Shaping a nanobody against the regulator ImmR

The starting design is a 122-residue nanobody that sits against a largely helical face of ImmR, a helix-turn-helix transcriptional regulator from Dorea longicatena.

Target sequence: MKEFSKNLKTLRAKQGLSQKELANQLHVERSTVAGWETKDRVPDAEILIRLAAVLNTSIDDLLKG

Starting nanobody: DVQLVESGGGLVQPGGSLRLSCAASGFTISTYVMGWFRQAPGKEREFIGAIQRGDGSTWYAYSEKGRFTISRDNSKNTLYLQMNSLRPEDTAVYYCAAVSPSSIGIPVEMYWGQGTLVTVSS

This is the structural model for those sequences.
């Protein structure tokens, strides 16, 4: 099962970023990042491509199980 | 200043092929994550695929698997979208996008071109 929330948390932690730091990088609220990491909801592709840039990872890595 | 200019759109018959170009200025394309999106009339903008900064690994939306190929030519600072086996439902304005590299304390920025129209008519 793909689990974006778990992958995001893992990749963010690998980069040494807090939720607040990631949120700042993306121009979103910390609560938005917290929501992505607690809900089984995938943000739109515009957010995903920015996440790939910030986390130095692929969209596939963010979405795969 | 960052600028992206798409070109190569036009009218093509179903089953045809078309290559779109996105000429970049103000940055070196290999240092940005680059991507293609499209928007059909009355629909949400739809992700097509992207190419990673540096190593050039690519990702595609599942629905476009095998028909579209993203590449870049660093010597021309240009991103490409090769579209094959075109269908009427591929009719849309196609947009190039670029995401700046991350820096400590500096948020990433996303830049868009003006779009190029692709019409696939039966």
């Amino acid at each position: 099962m793909k689990e974006f929330s778990k992958n995001l948390k893992t990749l963010r932690a690998k980069q040494g970023l807090s939720q607040k730091e990631l949120a700042n990088q993306l121009h979103v609220e910390r609560s938005t990042v917290a929501g992505w990491e607690t809900k089984d909801r995938v943000p739109d592709a515009e957010i995903l491509i920015r996440l790939a840039a910030v986390l130095n990872t692929s969209i596939d890595d963010l979405l795969k199980g | 200043d960052v600028q992206l200019v798409e070109s190569g759109g036009g009218l093509v018959q179903p089953g045809g092929s078309l290559r779109l170009s996105c000429a970049a200025s103000g940055f070196t394309i290999s240092t940005y994550v680059m991507g293609w999106f499209r928007q059909a009339p009355g629909k949400e903008r739809e992700f097509i695929g992207a190419i990673q900064r540096g190593d050039g690994s690519t990702w595609y939306a599942y629905s476009e698997k095998g028909r579209f190929t993203i590449s870049r030519d660093n010597s021309k600072n240009t991103l490409y979208l090769q579209m094959n086996s075109l269908r009427p439902e591929d009719t849309a304005v196609y947009y190039c996008a670029a995401v700046s590299p991350s820096s400590i304390g500096i948020p990433v920025e996303m830049y868009w071109g003006q779009g190029t129209l692709v019409t696939v008519s039966s």

Residues are numbered sequentially along each chain, without an antibody scheme. The binder's Val33, Val99 and Met110 cover a patch formed by target Ile49, Arg50 and Ala53. Its second binding loop, CDR2, reaches target Thr57 to Ile59, while its third, CDR3, runs along target Gln25. All structures and binding outcomes here are computed predictions, and experiments might show something different.

Each trial makes several swaps in the binder and is compared with the incumbent, the best design so far.

Do Arg53Gln, Ser102Leu and Val108Thr reduce affinity? Arg53 hydrogen-bonds to target Ala53, Ser102 touches target Val54, and Val108 meets target Gln25, Arg50 and Val54. No, predicted affinity increases, and this design becomes the incumbent. Gln53 adds a hydrogen bond to target Asn56, Leu102 reaches target Gln25, and Thr108 adds hydrogen bonds with target Gln25 and His27. Threonine offers a hydroxyl on a valine-like shape, which may suit this polar edge, though the swaps share the credit.

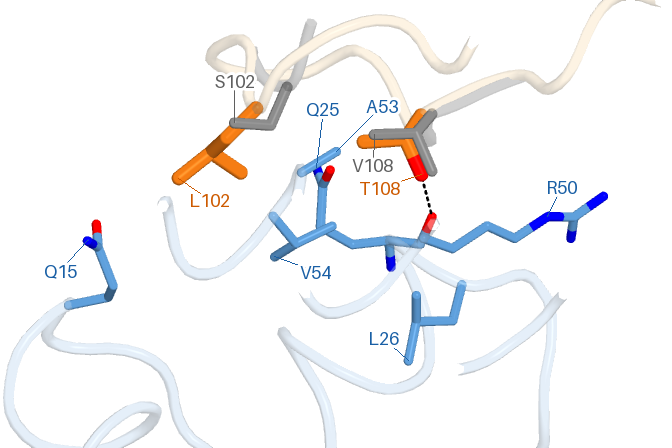
Val108Thr and Ser102Leu near target Gln25 and Val54, with old side chains gray, new ones orange and target residues blue. Dashes in these pictures mark polar contacts in a single prediction; the text follows the consensus of the predictions, so the two can differ.

Would Val33Met and Thr108Asn make binding worse or better? Val33 rests on target Ala52 and Ala53, and Thr108 bonds with target Gln25 and His27. Worse, the model predicts. Met33 reaches target Ile49 and Asn108 bonds to target Arg50, but the His27 bond and threonine's side-chain bond to Gln25 disappear, perhaps outweighing those gains.

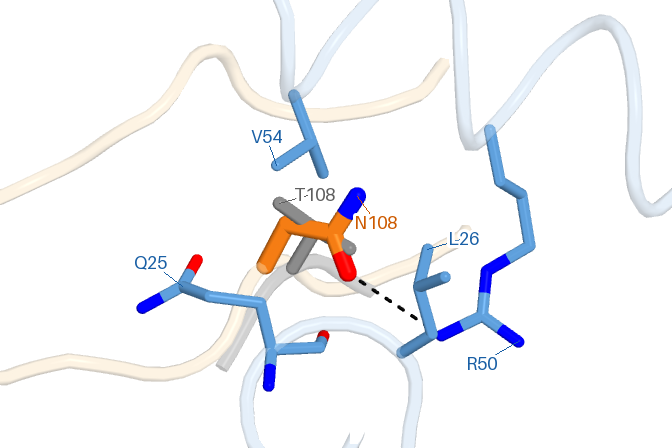
Thr108Asn beside target Gln25, Arg50 and Val54.

What do Gln52Asn, Leu102Ser and Thr108Val do to the strength of the complex? Gln52 bonds to the backbone of target Thr57, while Leu102 and Thr108 both contact target Gln25 and Val54. They are predicted to weaken it. The shorter Asn52 shifts to target Ser58 and Ile59, and the two reversions surrender their added contacts with target Gln25, a plausible cost.

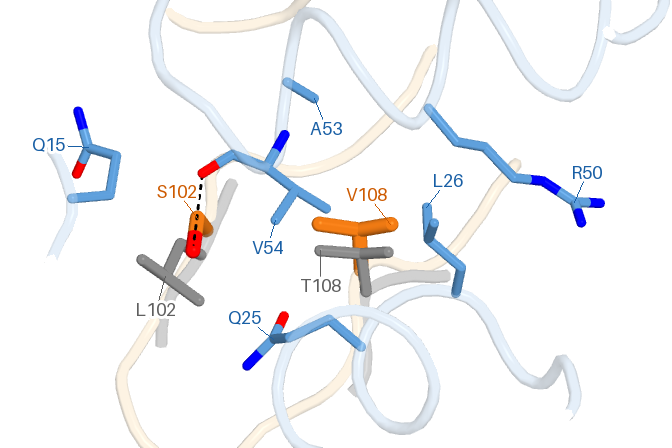
Thr108Val and Leu102Ser near target Gln25 and Val54.

How does binding fare with Ser100Tyr and Ser103Met? These serines only graze target Ala53 and Gln25, respectively. Modelled binding is impaired. Met103 bonds to target Gln25 through its backbone, but Tyr100 finds no lasting partner, and binder Leu102 and Thr108 each lose a contact with that glutamine. The added bulk may unsettle the loop.

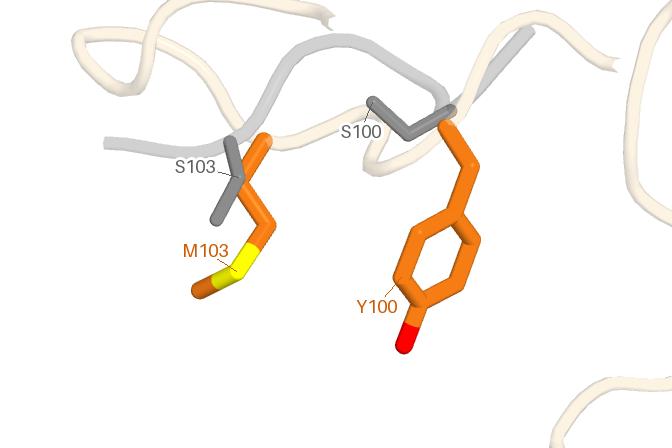
Ser103Met and Ser100Tyr, with no target residue close enough to draw.

Would you expect Gln52Leu and Ile106Tyr to help the binder engage? Gln52 bonds to target Thr57, and the backbone of Ile106 to target Gln25. No, they are expected to hinder it. Leu52 lies against target Ser58 and Tyr106 against target Asn24 and Gln25, but both hydrogen bonds go, along with two made by binder Thr108. The new packing seems a poor substitute.

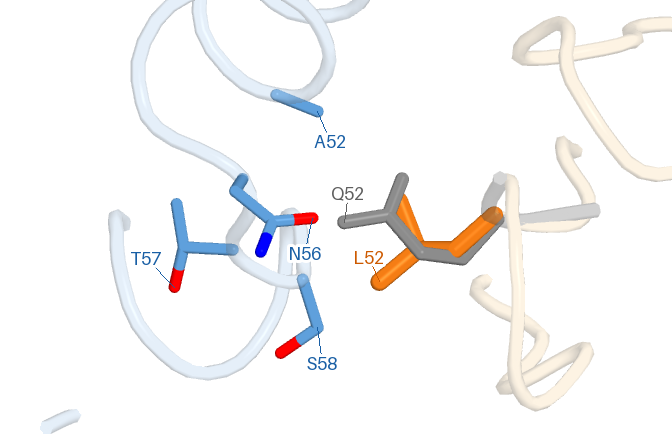
Gln52Leu beside target Thr57 and Ser58.

Do Ser100Thr and Pro101Lys lower affinity? Both original residues merely brush target Ala53. Yes, computed affinity decreases. Neither replacement makes a firm contact, and binder Leu102 loses its hold on target Gln25 and Val54. Proline restricts the backbone, so it may help position its neighbour.

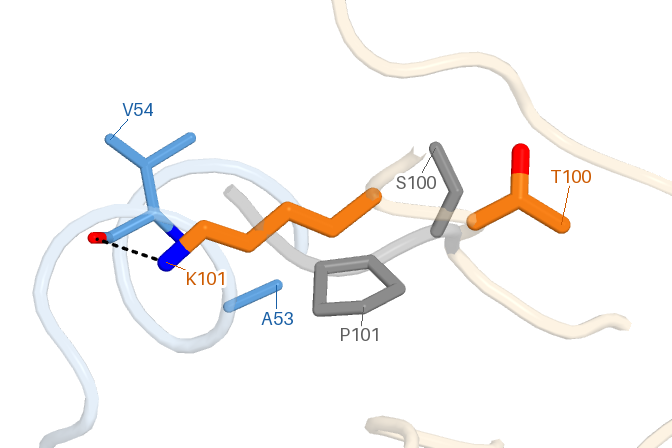
Pro101Lys and Ser100Thr near target Ala53 and Val54.

Would the binder be worse or better with Gln52Arg, Leu102Ser and Ile106Lys? Gln52 holds target Thr57, and the other two contact target Gln25. Far worse, by prediction. The model cannot place the binder reliably, so no new contacts can be read. Two long, positively charged side chains may be hard to accommodate here.

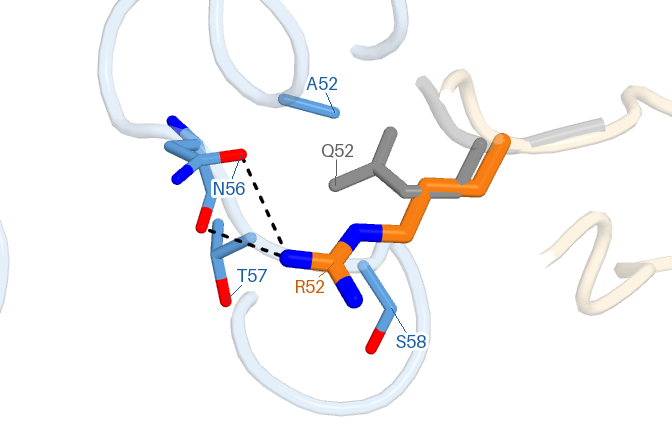
Gln52Arg beside target Asn56, Thr57 and Ser58.

What happens to the complex with Val33Ala, Gln52Arg and Pro107Thr? Val33 covers target Ala52 and Ala53, Gln52 bonds to target Thr57, and Pro107 leans on target Gln25 and His27. Its predicted strength falls sharply, and no dependable arrangement emerges. Arg52 is again a suspect, but shrinking the valine or losing the rigid proline could also matter.

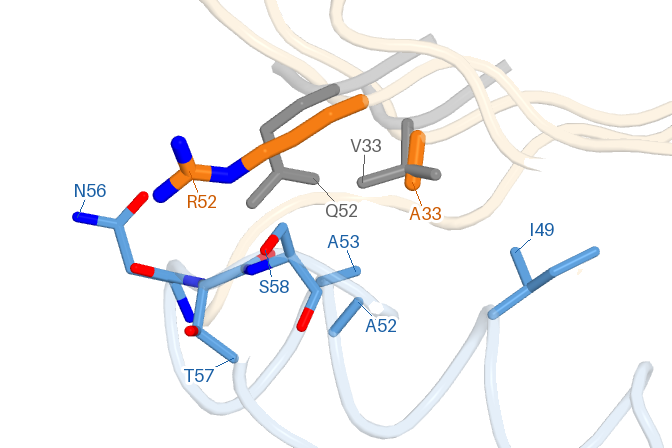
Gln52Arg and Val33Ala near target Ala52, Ala53 and Thr57.

How would you characterise binding after Gln53Ser and Thr108His? Gln53 bonds to target Ala53 and Asn56, and Thr108 to target Gln25 and His27. It is impaired in the model. Ser53 seems too short to reach its partners. His108 touches target Leu26 and bonds to target Arg50, but gives up threonine's bonds, while binder Ile106 and Pro107 lose contacts with target Gln25.

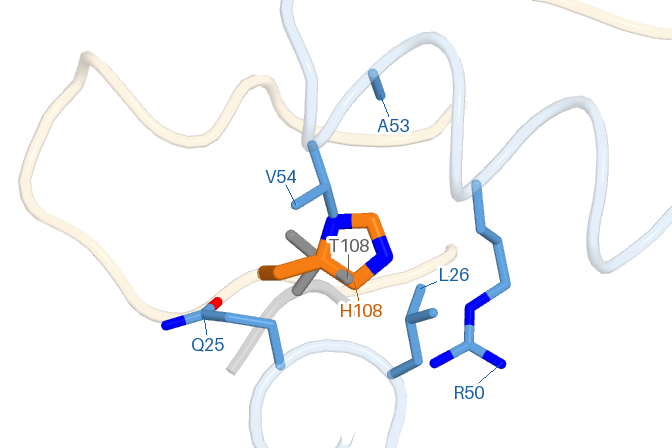
Thr108His among target Gln25, Leu26 and Arg50.

Should Gln53Thr, Trp59Tyr and Ser100Tyr help engagement? Gln53 bonds to target Ala53 and Asn56, Trp59 rests on target Ile59, and Ser100 skims target Ala53. No, they are predicted to hinder it severely. The binder's position becomes uncertain, so shorter reach at 53 and a smaller ring at 59 are only possible causes.

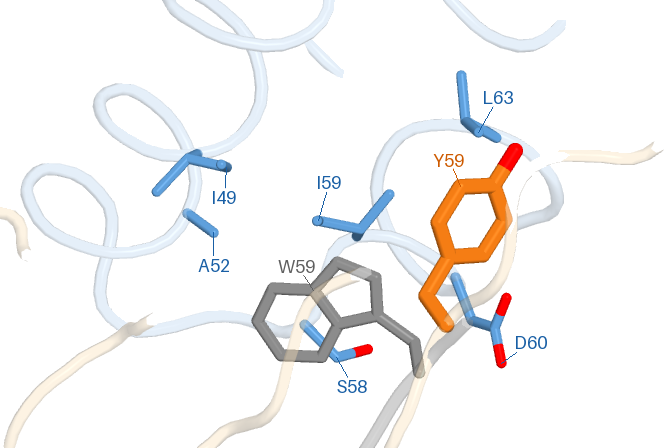
Trp59Tyr near target Ser58, Ile59 and Leu63.

Do Ala50Asp, Pro101Leu and Pro107Arg reduce affinity? Ala50 and Pro101 lightly touch target Ile49 and Ala53, respectively, while Pro107 meets target Gln25 and His27. Yes, predicted affinity drops steeply, with no trustworthy structure to inspect. A charge beside the target's greasy Ile49 could be costly, as could removing two prolines from one loop.

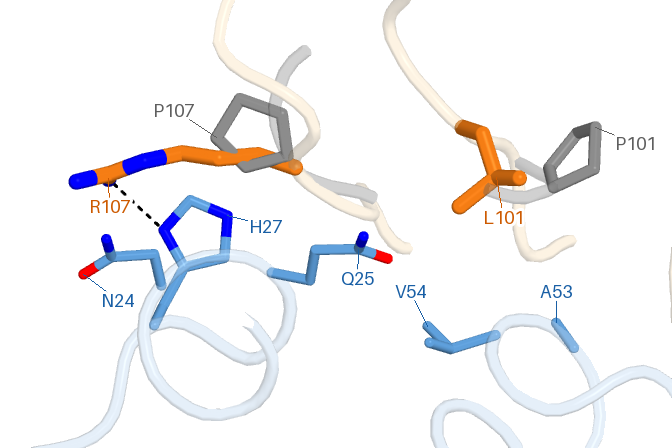
Pro107Arg and Pro101Leu near target Gln25, His27 and Ala53.

Would Gln53Ser, Val99Trp and Thr108Leu make a worse binder or a better one? Val99 nestles among target Ile49, Arg50 and Ala53, while Gln53 and Thr108 bond to partners including target Asn56 and Gln25. Much worse, according to the model, which finds no convincing fit. Tryptophan may crowd the centre, and leucine lacks threonine's hydroxyl.

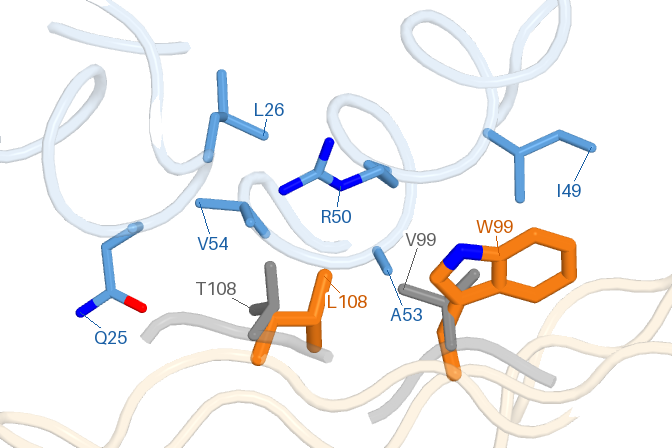
Thr108Leu and Val99Trp near target Gln25, Ile49 and Arg50.

What do Ser100Thr, Ile104Tyr and Glu109Arg do to the complex? Ser100 grazes target Ala53, Ile104 has no regular partner, and Glu109 bonds to target His27. They strengthen it in the prediction, and all three join the incumbent. Tyr104 bonds to the backbone of target Gln15 and lies against target Leu17, whereas Thr100 stays marginal and Arg109 loses the histidine bond. A wider footprint from tyrosine's ring and hydroxyl is a plausible reason, though that swap is not tested alone.

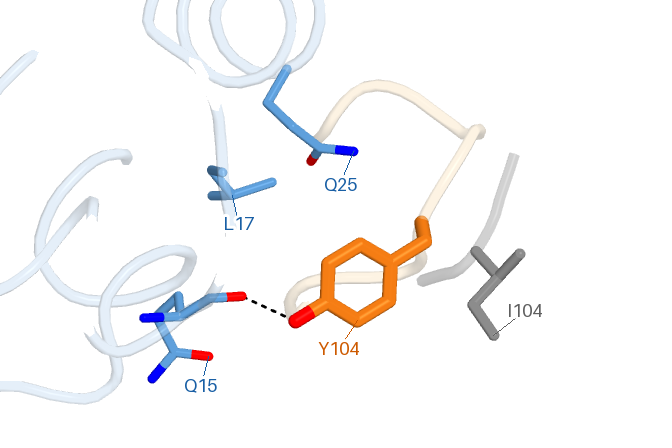
Ile104Tyr beside target Gln15, Leu17 and Gln25.

How does binding respond to Gln52Arg, Leu102Ser and Ser103Arg? Gln52 bonds to target Thr57, Leu102 now touches target Gln15, Gln25 and Val54, and the Ser103 backbone bonds to target Gln25. Predicted binding is badly impaired, and the binder has no reliable placement. This echoes the earlier Arg52 designs, although losing leucine's packing may contribute.

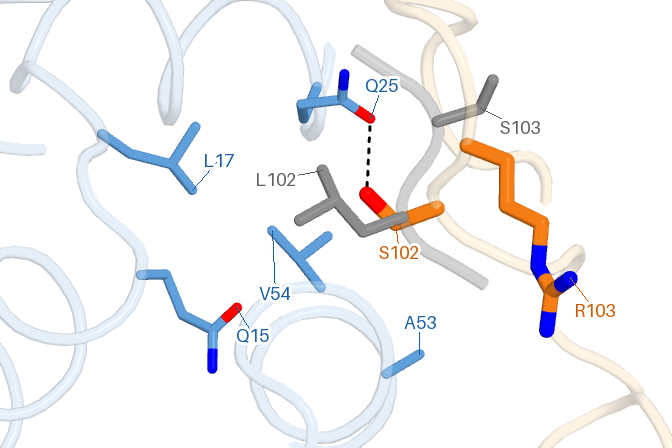
Leu102Ser and Ser103Arg near target Gln15, Gln25 and Val54.

Would you expect help from Gln52His, Gln53Arg and Thr108Val? The outgoing residues hydrogen-bond to partners including target Thr57, Asn56 and Gln25, respectively. No, modelled engagement suffers greatly, leaving no credible contacts to examine. Arg53 and Val108 both fit in the starting design, so suspicion falls on the ring of His52 or on the combination.

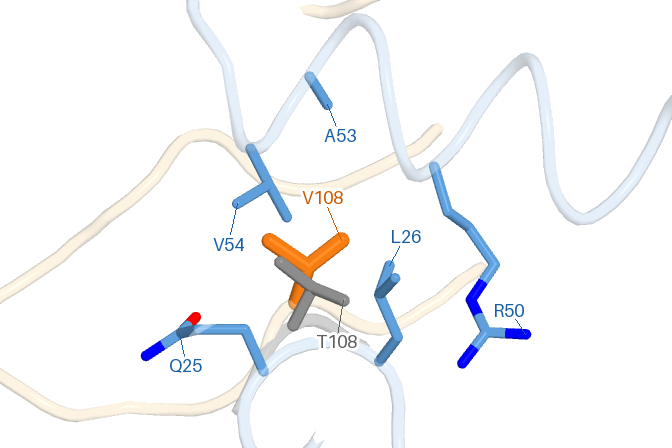
Thr108Val among target Gln25, Arg50 and Val54.

Do Gln53Tyr and Ile106Gln cost affinity? Gln53 bonds to target Ala53 and Asn56, and the Ile106 backbone to target Gln25. Yes, computed affinity falls a long way. Both replacements keep those bonds, and Tyr53 even adds packing, so local contacts do not explain the result. Losses elsewhere, including the salt bridge from binder Arg45 to target Glu46, may reflect a shifted fit.

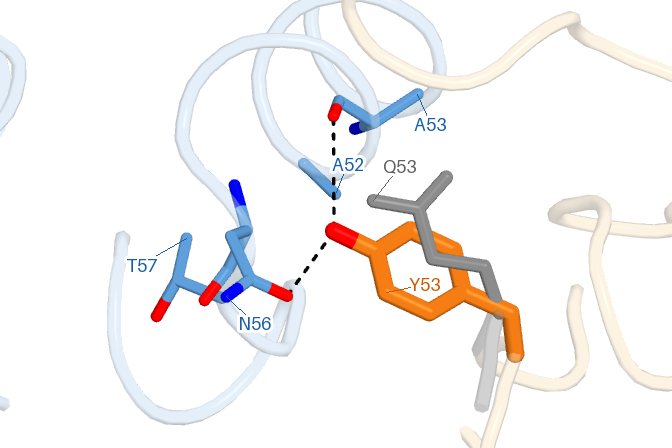
Gln53Tyr beside target Ala53 and Asn56.

Is binding worse or better with Pro101Thr and Pro107Leu? Pro101 brushes target Ala53, and Pro107 lies against target Asn24, Gln25 and His27. Far worse in the model, which cannot settle on a complex. Only prolines change here, suggesting that at least one helps hold CDR3 in shape.

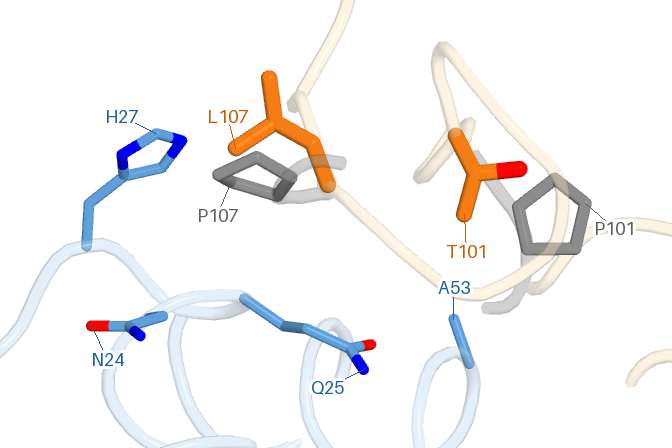
Pro107Leu and Pro101Thr near target Gln25, His27 and Ala53.

What effect do Gln52Thr and Ser103Arg have on the complex? Gln52 bonds to target Thr57, and the Ser103 backbone to target Gln25. They are predicted to strengthen it, and both enter the incumbent. Thr52 rests on target Ser58, and Arg103 keeps the backbone bond. Binder Val33 and Gln53 gain contacts with target Ala52, and binder Trp59 with target Leu63, although the salt bridge to target Glu46 goes. Compact, branched threonine may let its neighbours settle closer, but its effect cannot be separated from arginine's.

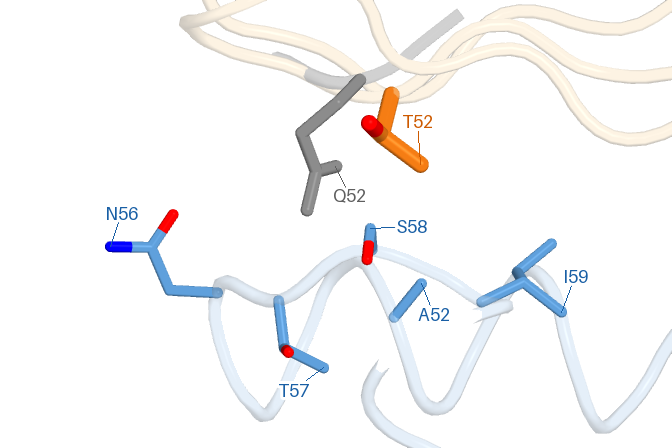
Gln52Thr beside target Ala52, Thr57 and Ser58.

What is the binding outcome of Leu102Thr and Ile106Pro? Leu102 sits among target Gln15, Leu17, Gln25 and Val54, and the Ile106 backbone bonds to target Gln25. Predicted binding is greatly impaired. Both replacements only skim that glutamine, and binder Tyr104 loses target Gln15 and Leu17. Threonine probably fills less of the space, while proline has no backbone NH to donate and may redirect the loop.

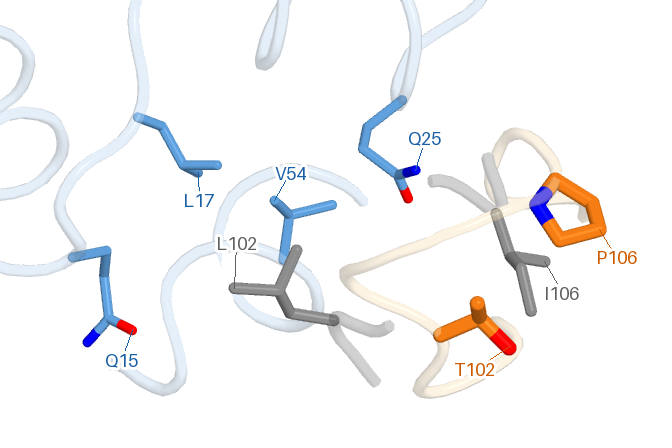
Leu102Thr and Ile106Pro near target Gln15, Leu17 and Gln25.

The best design overall therefore carries Gln52Thr, Arg53Gln, Ser100Thr, Ser102Leu, Ser103Arg, Ile104Tyr, Val108Thr and Glu109Arg. It is predicted to bind far better than the start, with moderate confidence in the modelled interface.

Final sequence: DVQLVESGGGLVQPGGSLRLSCAASGFTISTYVMGWFRQAPGKEREFIGAITQGDGSTWYAYSEKGRFTISRDNSKNTLYLQMNSLRPEDTAVYYCAAVTPLRYGIPTRMYWGQGTLVTVSS

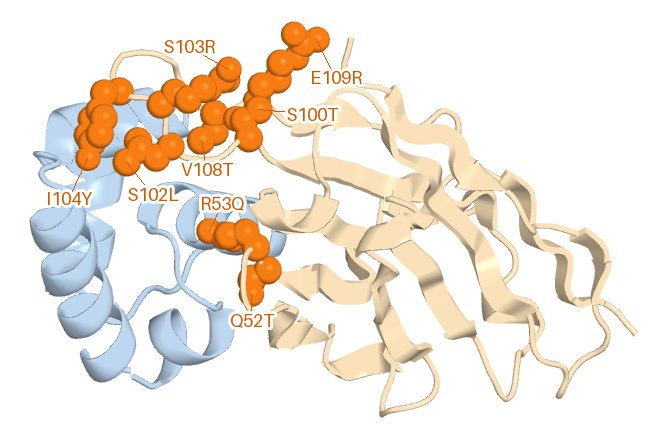
The whole final complex, with the target pale blue, the binder pale orange and side chains that differ from the start as orange spheres.

Against this target, the predictions favor a nonpolar centre with hydrogen bonds around it. Binder Val33, Phe37, Phe47, Val99 and Met110 cover the target helix around Ile49 and Ala53, and binder Trp59 extends that cover to target Leu48, Ile59 and Leu63. In CDR2, they favor compact threonine at 52 and glutamine at 53, long enough to bond with target Asn56 and the nearby backbone.

In CDR3, the favored pattern is leucine at 102 for packing, tyrosine at 104 to reach target Gln15 and Leu17, and threonine at 108 for a small hydrogen-bonding side chain. The binder's backbone at 103, 106 and 108 grips target Gln25, probably helped by the loop's prolines. Neither the salt bridge to target Glu46 nor the bond to target Thr57 appears essential.

Because the swaps come in groups, each warning is an inference. The predictions disfavor arginine or histidine at binder position 52, small polar residues at 102, a charge at 50, great bulk at 99, and replacing Thr108 or the prolines at 101 and 107.